# Mutational analysis of a nanobody against a bacterial DUF1257 domain-containing protein

The target is a DUF1257 domain-containing protein from bacteria; the sequence used may be one domain of it. The binder is a nanobody of 122 residues. Both chains are numbered sequentially from their first residue.

Target sequence: MSHFTRVQTVIRDQILLEDTLRQLHHRYQAGERVPIRGYQGNTEYGQVVIDTGSQYDIGFQRQPDATFALCADWWGVRGNTTLREESFAQELNRTYAHLAVKQQVLEQGLIIEEERVLENGEIEILVCERF

Starting nanobody: QVQLQESGGGLVQAGGSLRLSCAASGNLFGLTIMGWYRQAPGKEREFVASITTGGSINYADSVKGRFTISRDNAKNTVYLQMNSLKPEDTAVYYCAVDNLFYLGVRVRYRYWGQGTQVTVSS

Structure prediction before any mutation:
């Protein structure tokens, strides 16, 4: 009856995760124990939860190793939205990595000279030392 | 840490030739883009030419047919042969090298040389 799956991610920084979701135009809630809705009222709980516009949510659960796990009833999400697990995860990971690299570059005092999207959809960043 | 040393600049009459060299040392990756840029007084730095480890070359339109870029991968050295020089080629020429790597996105980490003066007199 419950089709919740839990998939490990490399995401550790909740602020960057939330920035990632905002950049991808996802509506979400953040808190200590936010419900993640599934099939027939089955419910999990997490710290960041996407509202898909359906009765099925996509959530992020902080794990003991300080990463977030992706938790969703993908049967319900697939049947009730345009979201698909593989493409969602790929876009999430790409955008998160992009923001993480930019934050790291700026924290090191480096300059981002250019940013562009390549023909294959990958992002390229040109960085140099400030001086 | 990558260090760049340009050489070969100087004063030359219009129509003459110069050859610039730039030797790179330090922590270079296996795949790089090496190139030349120039900055005339009161203007922004502009692209001149680039060449990848694999030999792919690009030129600015203003220098096509007159300038030739080449590199020696074993010496980590890039060259710019400048022929048919014009007064408007007068500038400080900067070498640049980009280390290429992947951290979830493609990164071009650019290092700059100190520059070498090229002056083309009428």
């Amino acid at each position: 009856m419950s089709h919740f799956t839990r998939v490990q991610t490399v995401i550790r920084d909740q602020i960057l995760l939330e920035d990632t979701l905002r950049q991808l135009h996802h509506r979400y809630q953040a808190g200590e124990r936010v419900p993640i809705r599934g099939y027939q009222g089955n419910t999990e709980y997490g710290q960041v939860v996407i509202d898909t516009g359906s009765q099925y949510d996509i959530g992020f659960q902080r794990q003991p190793d300080a990463t977030f796990a992706l938790c969703a009833d993908w049967w319900g999400v697939r049947g009730n939205t345009t979201l698909r697990e593989e493409s969602f995860a790929q876009e999430l990971n790409r955008t998160y990595a992009h923001l993480a690299v930019k934050q790291q570059v700026l924290e090191q005092g480096l300059i981002i000279e250019e940013e562009r999207v390549l023909e294959n959809g990958e992002i390229e960043i040109l960085v140099c030392e400030r001086f | 840490q990558v260090q760049l040393q340009e050489s070969g600049g100087g004063l030359v009459q219009a129509g003459g030739s110069l050859r610039l060299s730039c030797a790179a040392s330090g922590n270079l990756f296996g795949l790089t883009i090496m190139g030349w840029y120039r900055q005339a007084p009161g203007k922004e730095r502009e692209f001149v030419a680039s060449i990848t480890t694999g030999g792919s070359i690009n030129y600015a339109d203003s220098v096509k047919g007159r300038f030739t870029i080449s590199r020696d991968n074993a010496k980590n050295t890039v060259y710019l042969q400048m022929n048919s020089l014009k007064p408007e080629d007068t500038a400080v020429y900067y070498c640049a090298v980009d280390n290429l790597f992947y951290l979830g996105v493609r990164v071009r980490y650019r290092y700059w040389g100190q520059g070498t003066q090229v002056t083309v007199s009428s």

No binding experiment stands behind this section: the structures are computed, and so is every effect on binding.

In the starting model, CDR3 makes all the steady contacts. It lies along a target strand and pairs with it backbone to backbone: R106 with I123 and I125, R108 with I125 and V127, and R110 with V127. Between these residues, V105 packs against H98 and V101 on a target helix and against I123 and I125 on the strand, while L103 rests on V101. Y109 covers L110 and V127. The target's surface is thus greasy in the middle, with acidic side chains close by: R106 and R108 both form salt bridges with E124. R108 also sits near the target's R116, a like charge. Each mutant below is compared with the template, the best-scoring design up to that point.

## 1. T32I

The mutant swaps T32 in CDR1 for isoleucine. The calculation sees essentially no difference, and the template stays as it is. Neither the threonine nor the isoleucine has a steady contact with the target, which probably explains the flat result. The one change is at a distance, where the binder's V107 now packs against the target's V127.

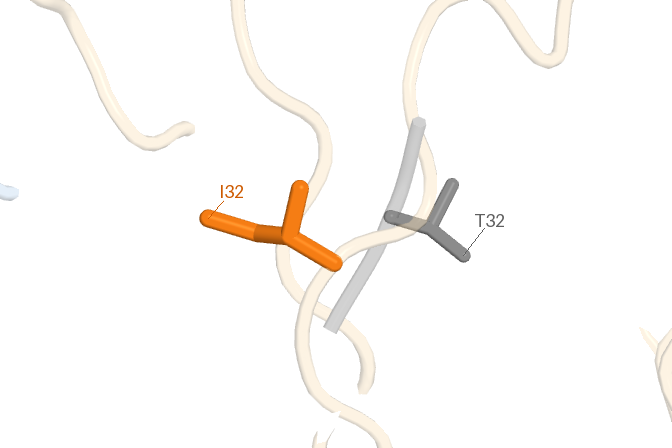
Close-up of T32I, with the old side chain in gray and the new one in orange; no target residue (blue) is close enough to be drawn. Each close-up shows one of several predicted models, with close polar atoms joined by dashes; the text follows the consensus of the predictions, so the two can differ.

## 2. G104L

Here G104, in CDR3, is swapped for leucine. The mutant is inferior by the score, and the template is kept. Glycine makes only slight contact with the target's A97, and the model finds no reliable placement for the leucine. A likely reason is size: leucine adds bulk at a point where the loop had no side chain at all.

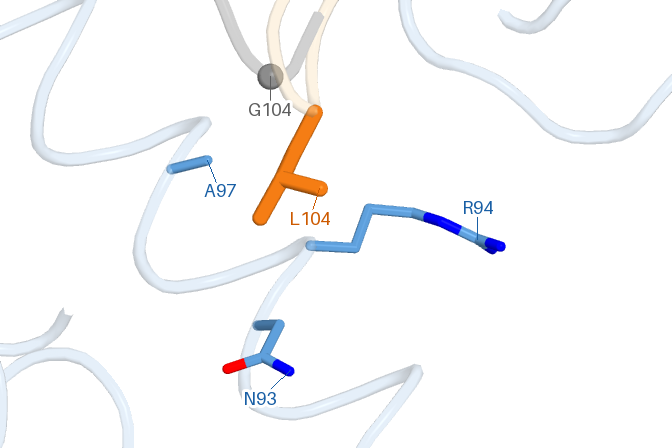
Close-up of G104L beside target residues N93, R94 and A97.

## 3. D98Q

This swap turns D98, near the start of CDR3, into glutamine. Predicted affinity falls sharply, so the template is unchanged. D98 only grazes the target's L126, and the glutamine has no dependable modelled position. So small a contact does not account for so large a loss. The swap removes a negative charge, but the contacts show no target partner for it.

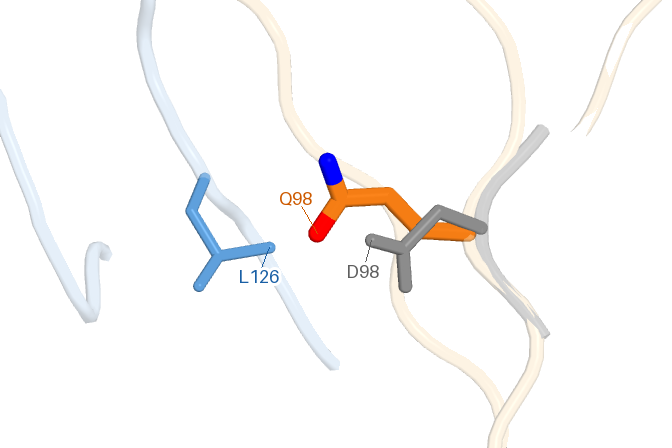
Close-up of D98Q, laid onto the earlier design's pose, beside target residue L126.

## 4. L103A, G104D and V105H

Three neighboring CDR3 residues change together: L103 to alanine, G104 to aspartate and V105 to histidine. The mutant scores far below the template, which carries on. In the template, L103 packs on V101, and V105 fills a greasy patch formed by H98, V101, I123 and I125. None of the three new side chains is placed with confidence. The swaps trade hydrophobic surface for smaller or more polar groups, a plausible cause, though the trio cannot be separated.

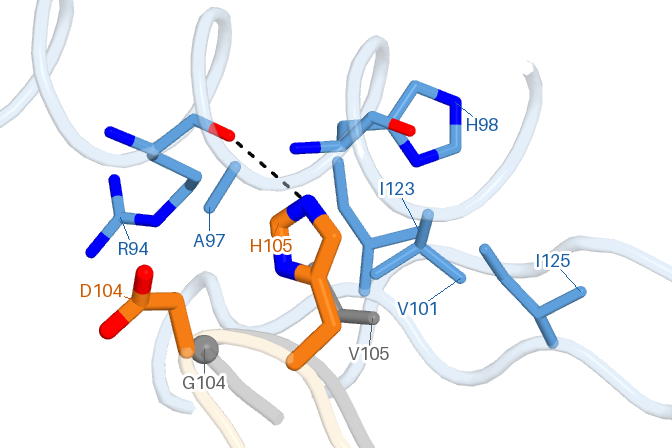
Close-up of V105H and G104D beside target residues R94, A97, H98, V101, I123 and I125.

## 5. R108W and Y109R

Two adjacent CDR3 residues are swapped, R108 for tryptophan and Y109 for arginine. The double mutant is superior by the score and becomes the new template. W108 keeps the backbone pairing with I125 and V127 and the packing on E124 and L126; it replaces the salt bridge to E124 with a hydrogen bond and no longer sets a positive charge near R116. R109 still covers L110 and V127, and adds a salt bridge to E129. The new pairing of opposite charges may contribute, but this mutant alone cannot divide the credit. Nearby, Y94 gains packing on F131, and V105 exchanges I125 for A97.

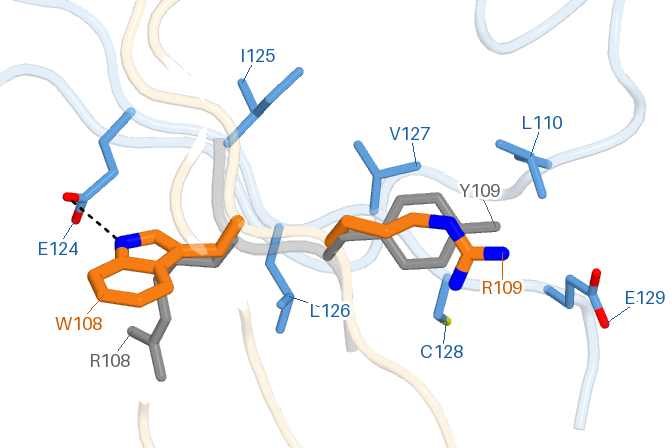
Close-up of R108W and Y109R beside target residues L110, E124, I125, L126, V127, C128 and E129.

## 6. L103Y and V107D

L103 becomes tyrosine and V107 becomes aspartate, both in CDR3. The calculation strongly disfavors the pair, and the template stands. Before the swaps, L103 packs on V101, while V107 sits against V101, I125 and V127. Neither replacement settles into a trustworthy position. Aspartate would bring a negative charge among three hydrophobic residues, which probably hurts; how much tyrosine adds to the loss is unknown.

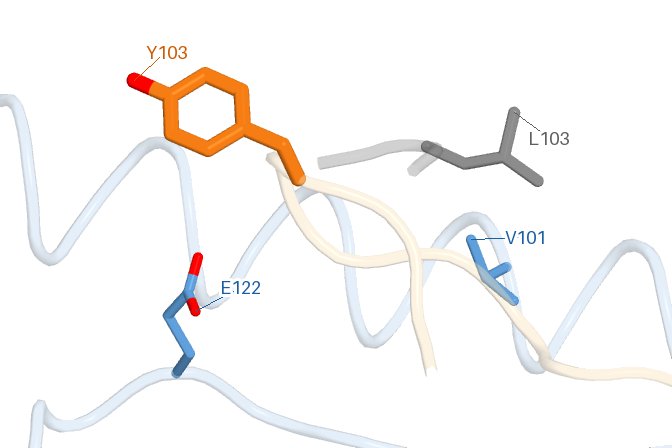
Close-up of L103Y, laid onto the earlier design's pose, beside target residues V101 and E122.

## 7. V105I

A single CDR3 swap replaces V105 with isoleucine. This mutant scores above the template and takes its place. The valine already packs on A97, H98, V101 and I123; the isoleucine keeps all four and reaches I125 as well. One extra carbon in a hydrophobic pocket is a reasonable explanation for the gain. It comes even though Y94 loses its packing on F131 and V107 its packing on V127.

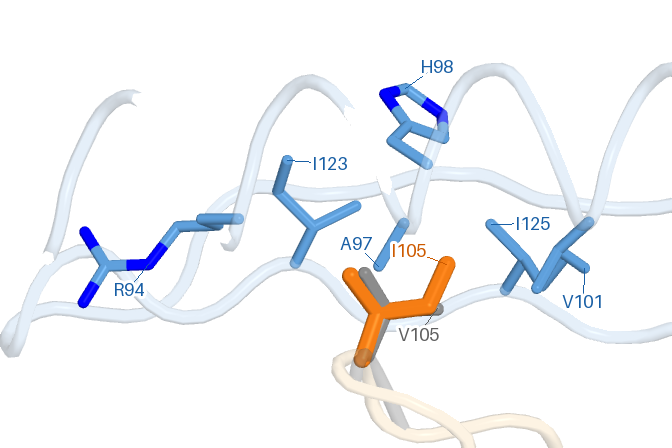
Close-up of V105I beside target residues R94, A97, H98, V101, I123 and I125.

## 8. G104D, I105E and R106I

Three consecutive CDR3 residues change: G104 to aspartate, I105 to glutamate and R106 to isoleucine. Predicted affinity drops steeply, and the template is retained. I105 had been buried against A97, H98, V101, I123 and I125, and R106 had paired with the strand while bridging to E124. The model offers no firm pose for any of the new residues. An acid in place of I105 is poorly matched to that greasy surface, a likely contributor among three inseparable changes.

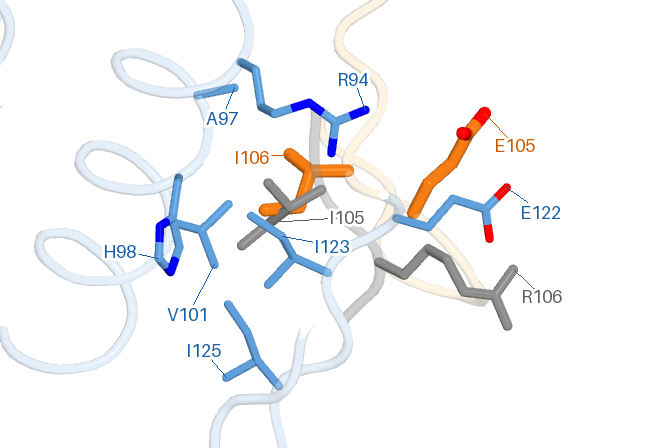
Close-up of R106I and I105E beside target residues R94, A97, H98, V101, E122, I123 and I125.

## 9. F29S, G54D and R106L

One swap falls in each CDR: F29 to serine in CDR1, G54 to aspartate in CDR2 and R106 to leucine in CDR3. The triple mutant is favored by the calculation and becomes the template. Positions 29 and 54 have no steady target contact before or after. L106 keeps the backbone hydrogen bonds to I123 and I125 and still packs on E124, but the arginine's salt bridge to E124 is gone. The contacts therefore show a loss rather than a gain, and leave the improvement unexplained.

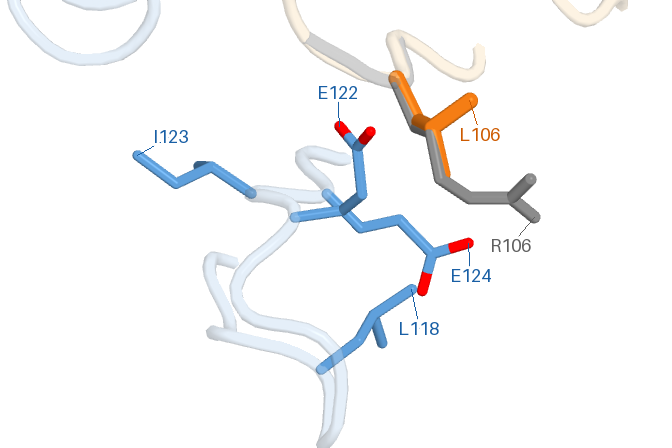
Close-up of R106L beside target residues L118, E122, I123 and E124.

## 10. Y102D and R110L

In CDR3, Y102 is swapped for aspartate and R110 for leucine. The mutant is far inferior by the score, leaving the template in place. Y102 lightly touches E122, while R110 packs on L126 and pairs through its backbone with V127. Both new side chains lack a confident placement. Aspartate near E122 would set two negative charges close together, which may be part of the problem, but the effect of R110L cannot be told apart from it.

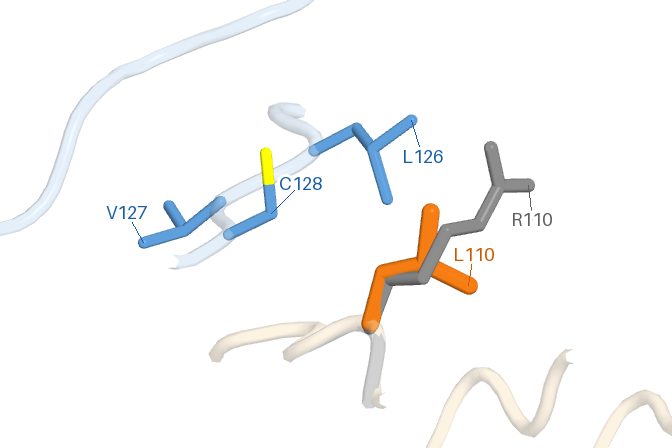
Close-up of R110L, laid onto the earlier design's pose, beside target residues L126, V127 and C128.

## 11. Y102L, I105H and R110F

Y102 becomes leucine, I105 histidine and R110 phenylalanine. Together they score far below the template, which does not change. The contacts at stake are the slight touch of Y102 on E122, the packing of I105 on H98, V101, I123 and I125, and the hold of R110 on L126 and V127. No replacement is modelled with any certainty. Histidine is more polar than isoleucine and suits a hydrophobic patch less well, a probable but not isolated factor.

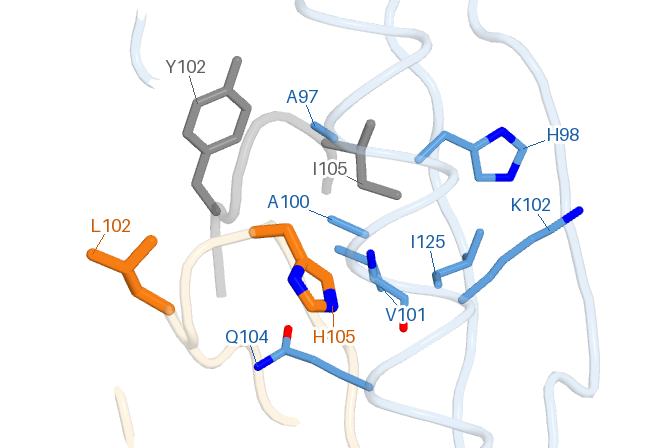
Close-up of I105H and Y102L, laid onto the earlier design's pose, beside target residues A97, H98, A100, V101, K102, Q104 and I125.

## 12. I105L, L106F and R110D

This mutant carries leucine for I105, phenylalanine for L106 and aspartate for R110. It is heavily disfavored by the calculation, and the template continues. Two of the swaps keep a hydrophobic side chain; the third reverses a charge. None of the new residues has a settled pose, so the contacts of I105 with the helix and strand, and the strand pairing at 106 and 110, can no longer be read. Which swap does the damage is unclear.

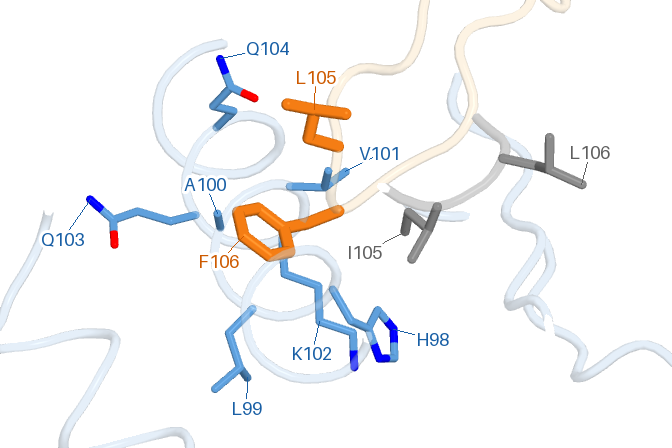
Close-up of I105L and L106F, laid onto the earlier design's pose, beside target residues H98, L99, A100, V101, K102, Q103 and Q104.

## 13. I105V and L106R

Two CDR3 positions return to their starting residues, I105 to valine and L106 to arginine. Predicted affinity falls a long way, and the template holds. This time the poses are clear. V105 loses I125 but touches A97, and R106 keeps its backbone pairing with I123 and I125 while regaining the salt bridge to E124. The smaller side chain at 105 may cost some packing, yet these modest changes do not explain a loss of this size.

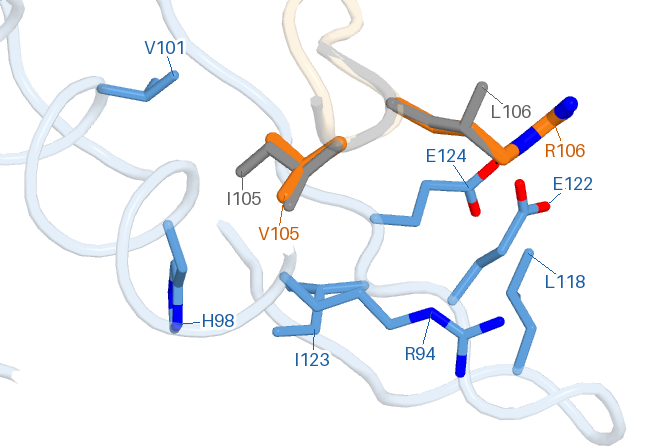
Close-up of I105V and L106R beside target residues R94, H98, V101, L118, E122, I123 and E124.

## 14. R109W

R109 alone is swapped for tryptophan. The mutant scores below the template, which is kept. Tryptophan packs on L110 and V127 just as the arginine does, but it cannot form the salt bridge to E129. As that is the only listed contact to disappear, the lost charge pairing is the likeliest reason.

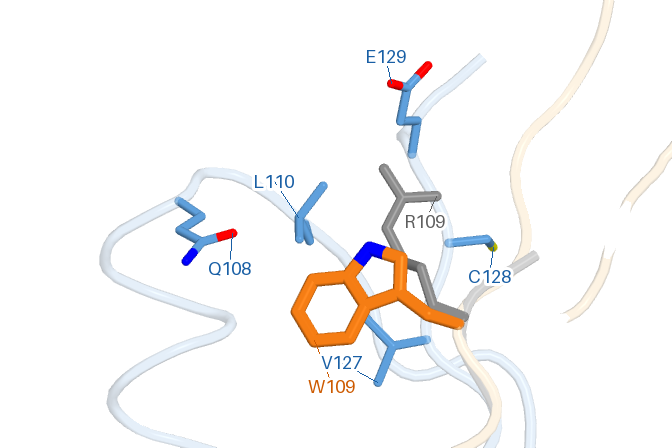
Close-up of R109W beside target residues Q108, L110, V127, C128 and E129.

## 15. L106R and W108R

Arginine replaces both L106 and W108. By the score, the mutant is level with the template, which stays. R106 packs on L118 and E124 and retains its backbone bonds. R108 exchanges the tryptophan's hydrogen bond to E124 for a salt bridge, but again lies near R116. V107 loses its contact with V101. These gains and losses may roughly cancel.

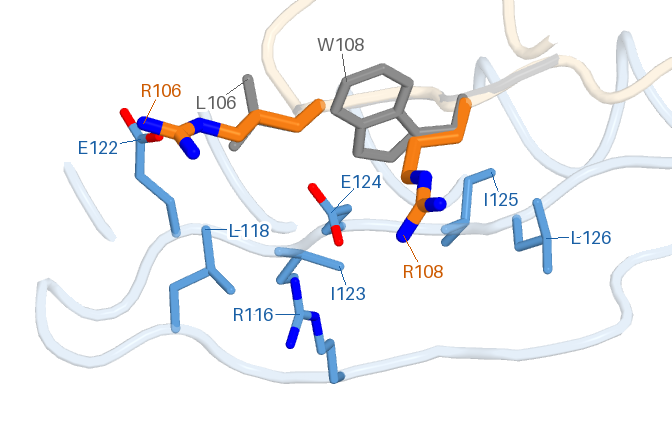
Close-up of W108R and L106R beside target residues R116, L118, E122, I123, E124, I125 and L126.

## 16. G104R, V107S and R110T

G104 becomes arginine, V107 serine and R110 threonine. The triple mutant is much inferior by the score, and the template is untouched. G104 had only brushed A97 and E122, V107 had packed on V101 and I125, and R110 had lain on L126. The new side chains are all uncertain in the model. Serine gives up much of valine's hydrophobic surface, one possible cause among three.

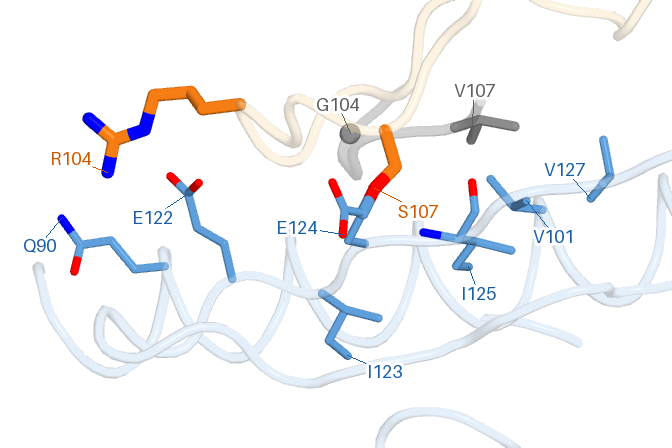
Close-up of V107S and G104R beside target residues Q90, V101, E122, I123, E124, I125 and V127.

## 17. W108R

Here W108 alone reverts to arginine. The calculation separates the mutant from the template by next to nothing, so no change is carried forward. Backbone pairing with I125 and V127 persists, as does packing on E124 and L126. The salt bridge to E124 returns, along with the nearby like charge of R116, and these may offset each other. Y102 also gains packing and a hydrogen bond to E122, without a visible benefit in the score.

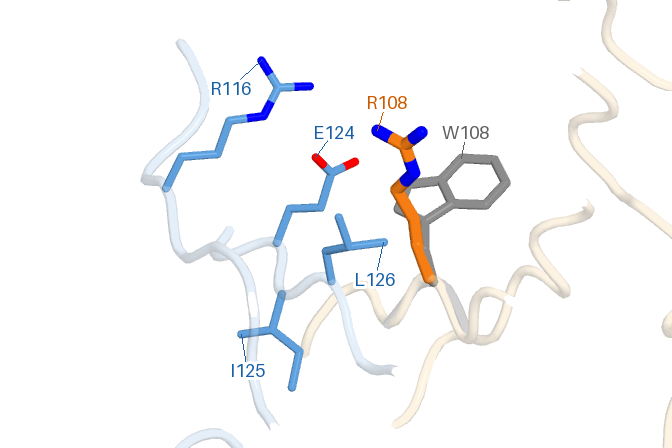
Close-up of W108R beside target residues R116, E124, I125 and L126.

## 18. L103K, L106E and R110S

The swaps are L103 to lysine, L106 to glutamate and R110 to serine. Predicted affinity is far lower than the template's, and the template remains. L103 had packed on V101, L106 on E124 and R110 on L126; none of their replacements is placed reliably. Glutamate at 106 would bring a negative charge toward E124, a probable source of repulsion, though the other two swaps may matter as much.

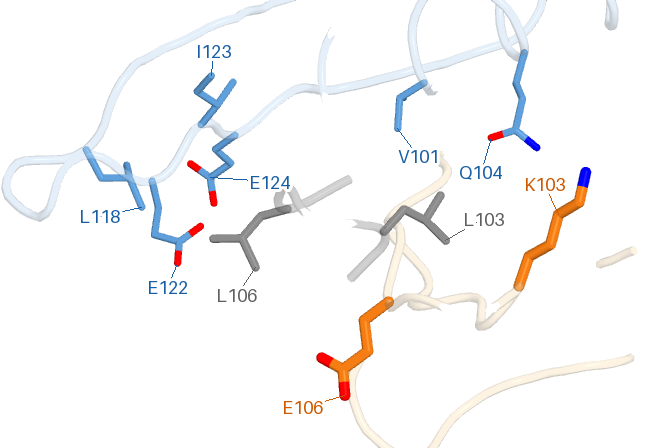
Close-up of L106E and L103K, laid onto the earlier design's pose, beside target residues V101, Q104, L118, E122, I123 and E124.

## The final design

The best design is the mutant from section 9, which carries F29S, G54D, V105I, R106L, R108W and Y109R relative to the start. It scores far above the starting nanobody, and its interface is modelled with confidence.

Final nanobody: QVQLQESGGGLVQAGGSLRLSCAASGNLSGLTIMGWYRQAPGKEREFVASITTDGSINYADSVKGRFTISRDNAKNTVYLQMNSLKPEDTAVYYCAVDNLFYLGILVWRRYWGQGTQVTVSS

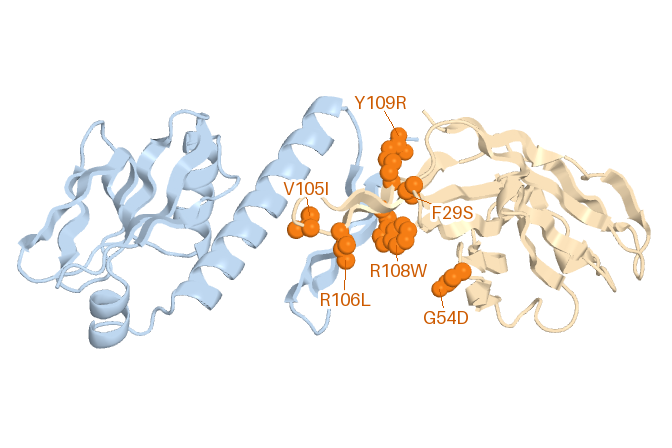
The whole final complex, with the target in pale blue, the binder in pale orange and the side chains that differ from the start as orange spheres.

## What this target wants from a binder

The predictions favor a CDR3 that pairs with the target strand around I123, I125 and V127 through the backbone of residues 106, 108 and 110, while its side chains cover the hydrophobic ground between strand and helix.

Position 105 is the clearest case. It calls for a bulky aliphatic side chain, and isoleucine is favored over valine in a direct comparison. Histidine, glutamate and leucine appear there only in mutants that score far lower, always alongside other swaps. Leucine at 103 and valine at 107 also serve the greasy surface around V101; polar or charged replacements at either are best avoided, though none was tested alone.

At 109, arginine suits the target because it covers L110 and V127 and can also pair with the acidic E129; tryptophan, tested alone, is inferior. At 108, tryptophan and arginine are nearly interchangeable in the later template, which hints that Y109R supplies much of the gain in section 5. Position 106 is less settled: leucine and arginine both keep the strand pairing, and the preference seems to depend on the neighboring residues.

Glycine at 104 is best left alone, since leucine by itself lowers the score and larger changes there occur only in poor mutants. D98 should also stay, although its contacts do not say why. Every mutant that replaces R110 scores far lower, whatever the new side chain, but always with companion swaps, so keeping the arginine is prudent rather than proven. Finally, new acids in CDR3 deserve caution: the surface they would face is hydrophobic or already acidic, and every mutant that introduces one there is strongly disfavored.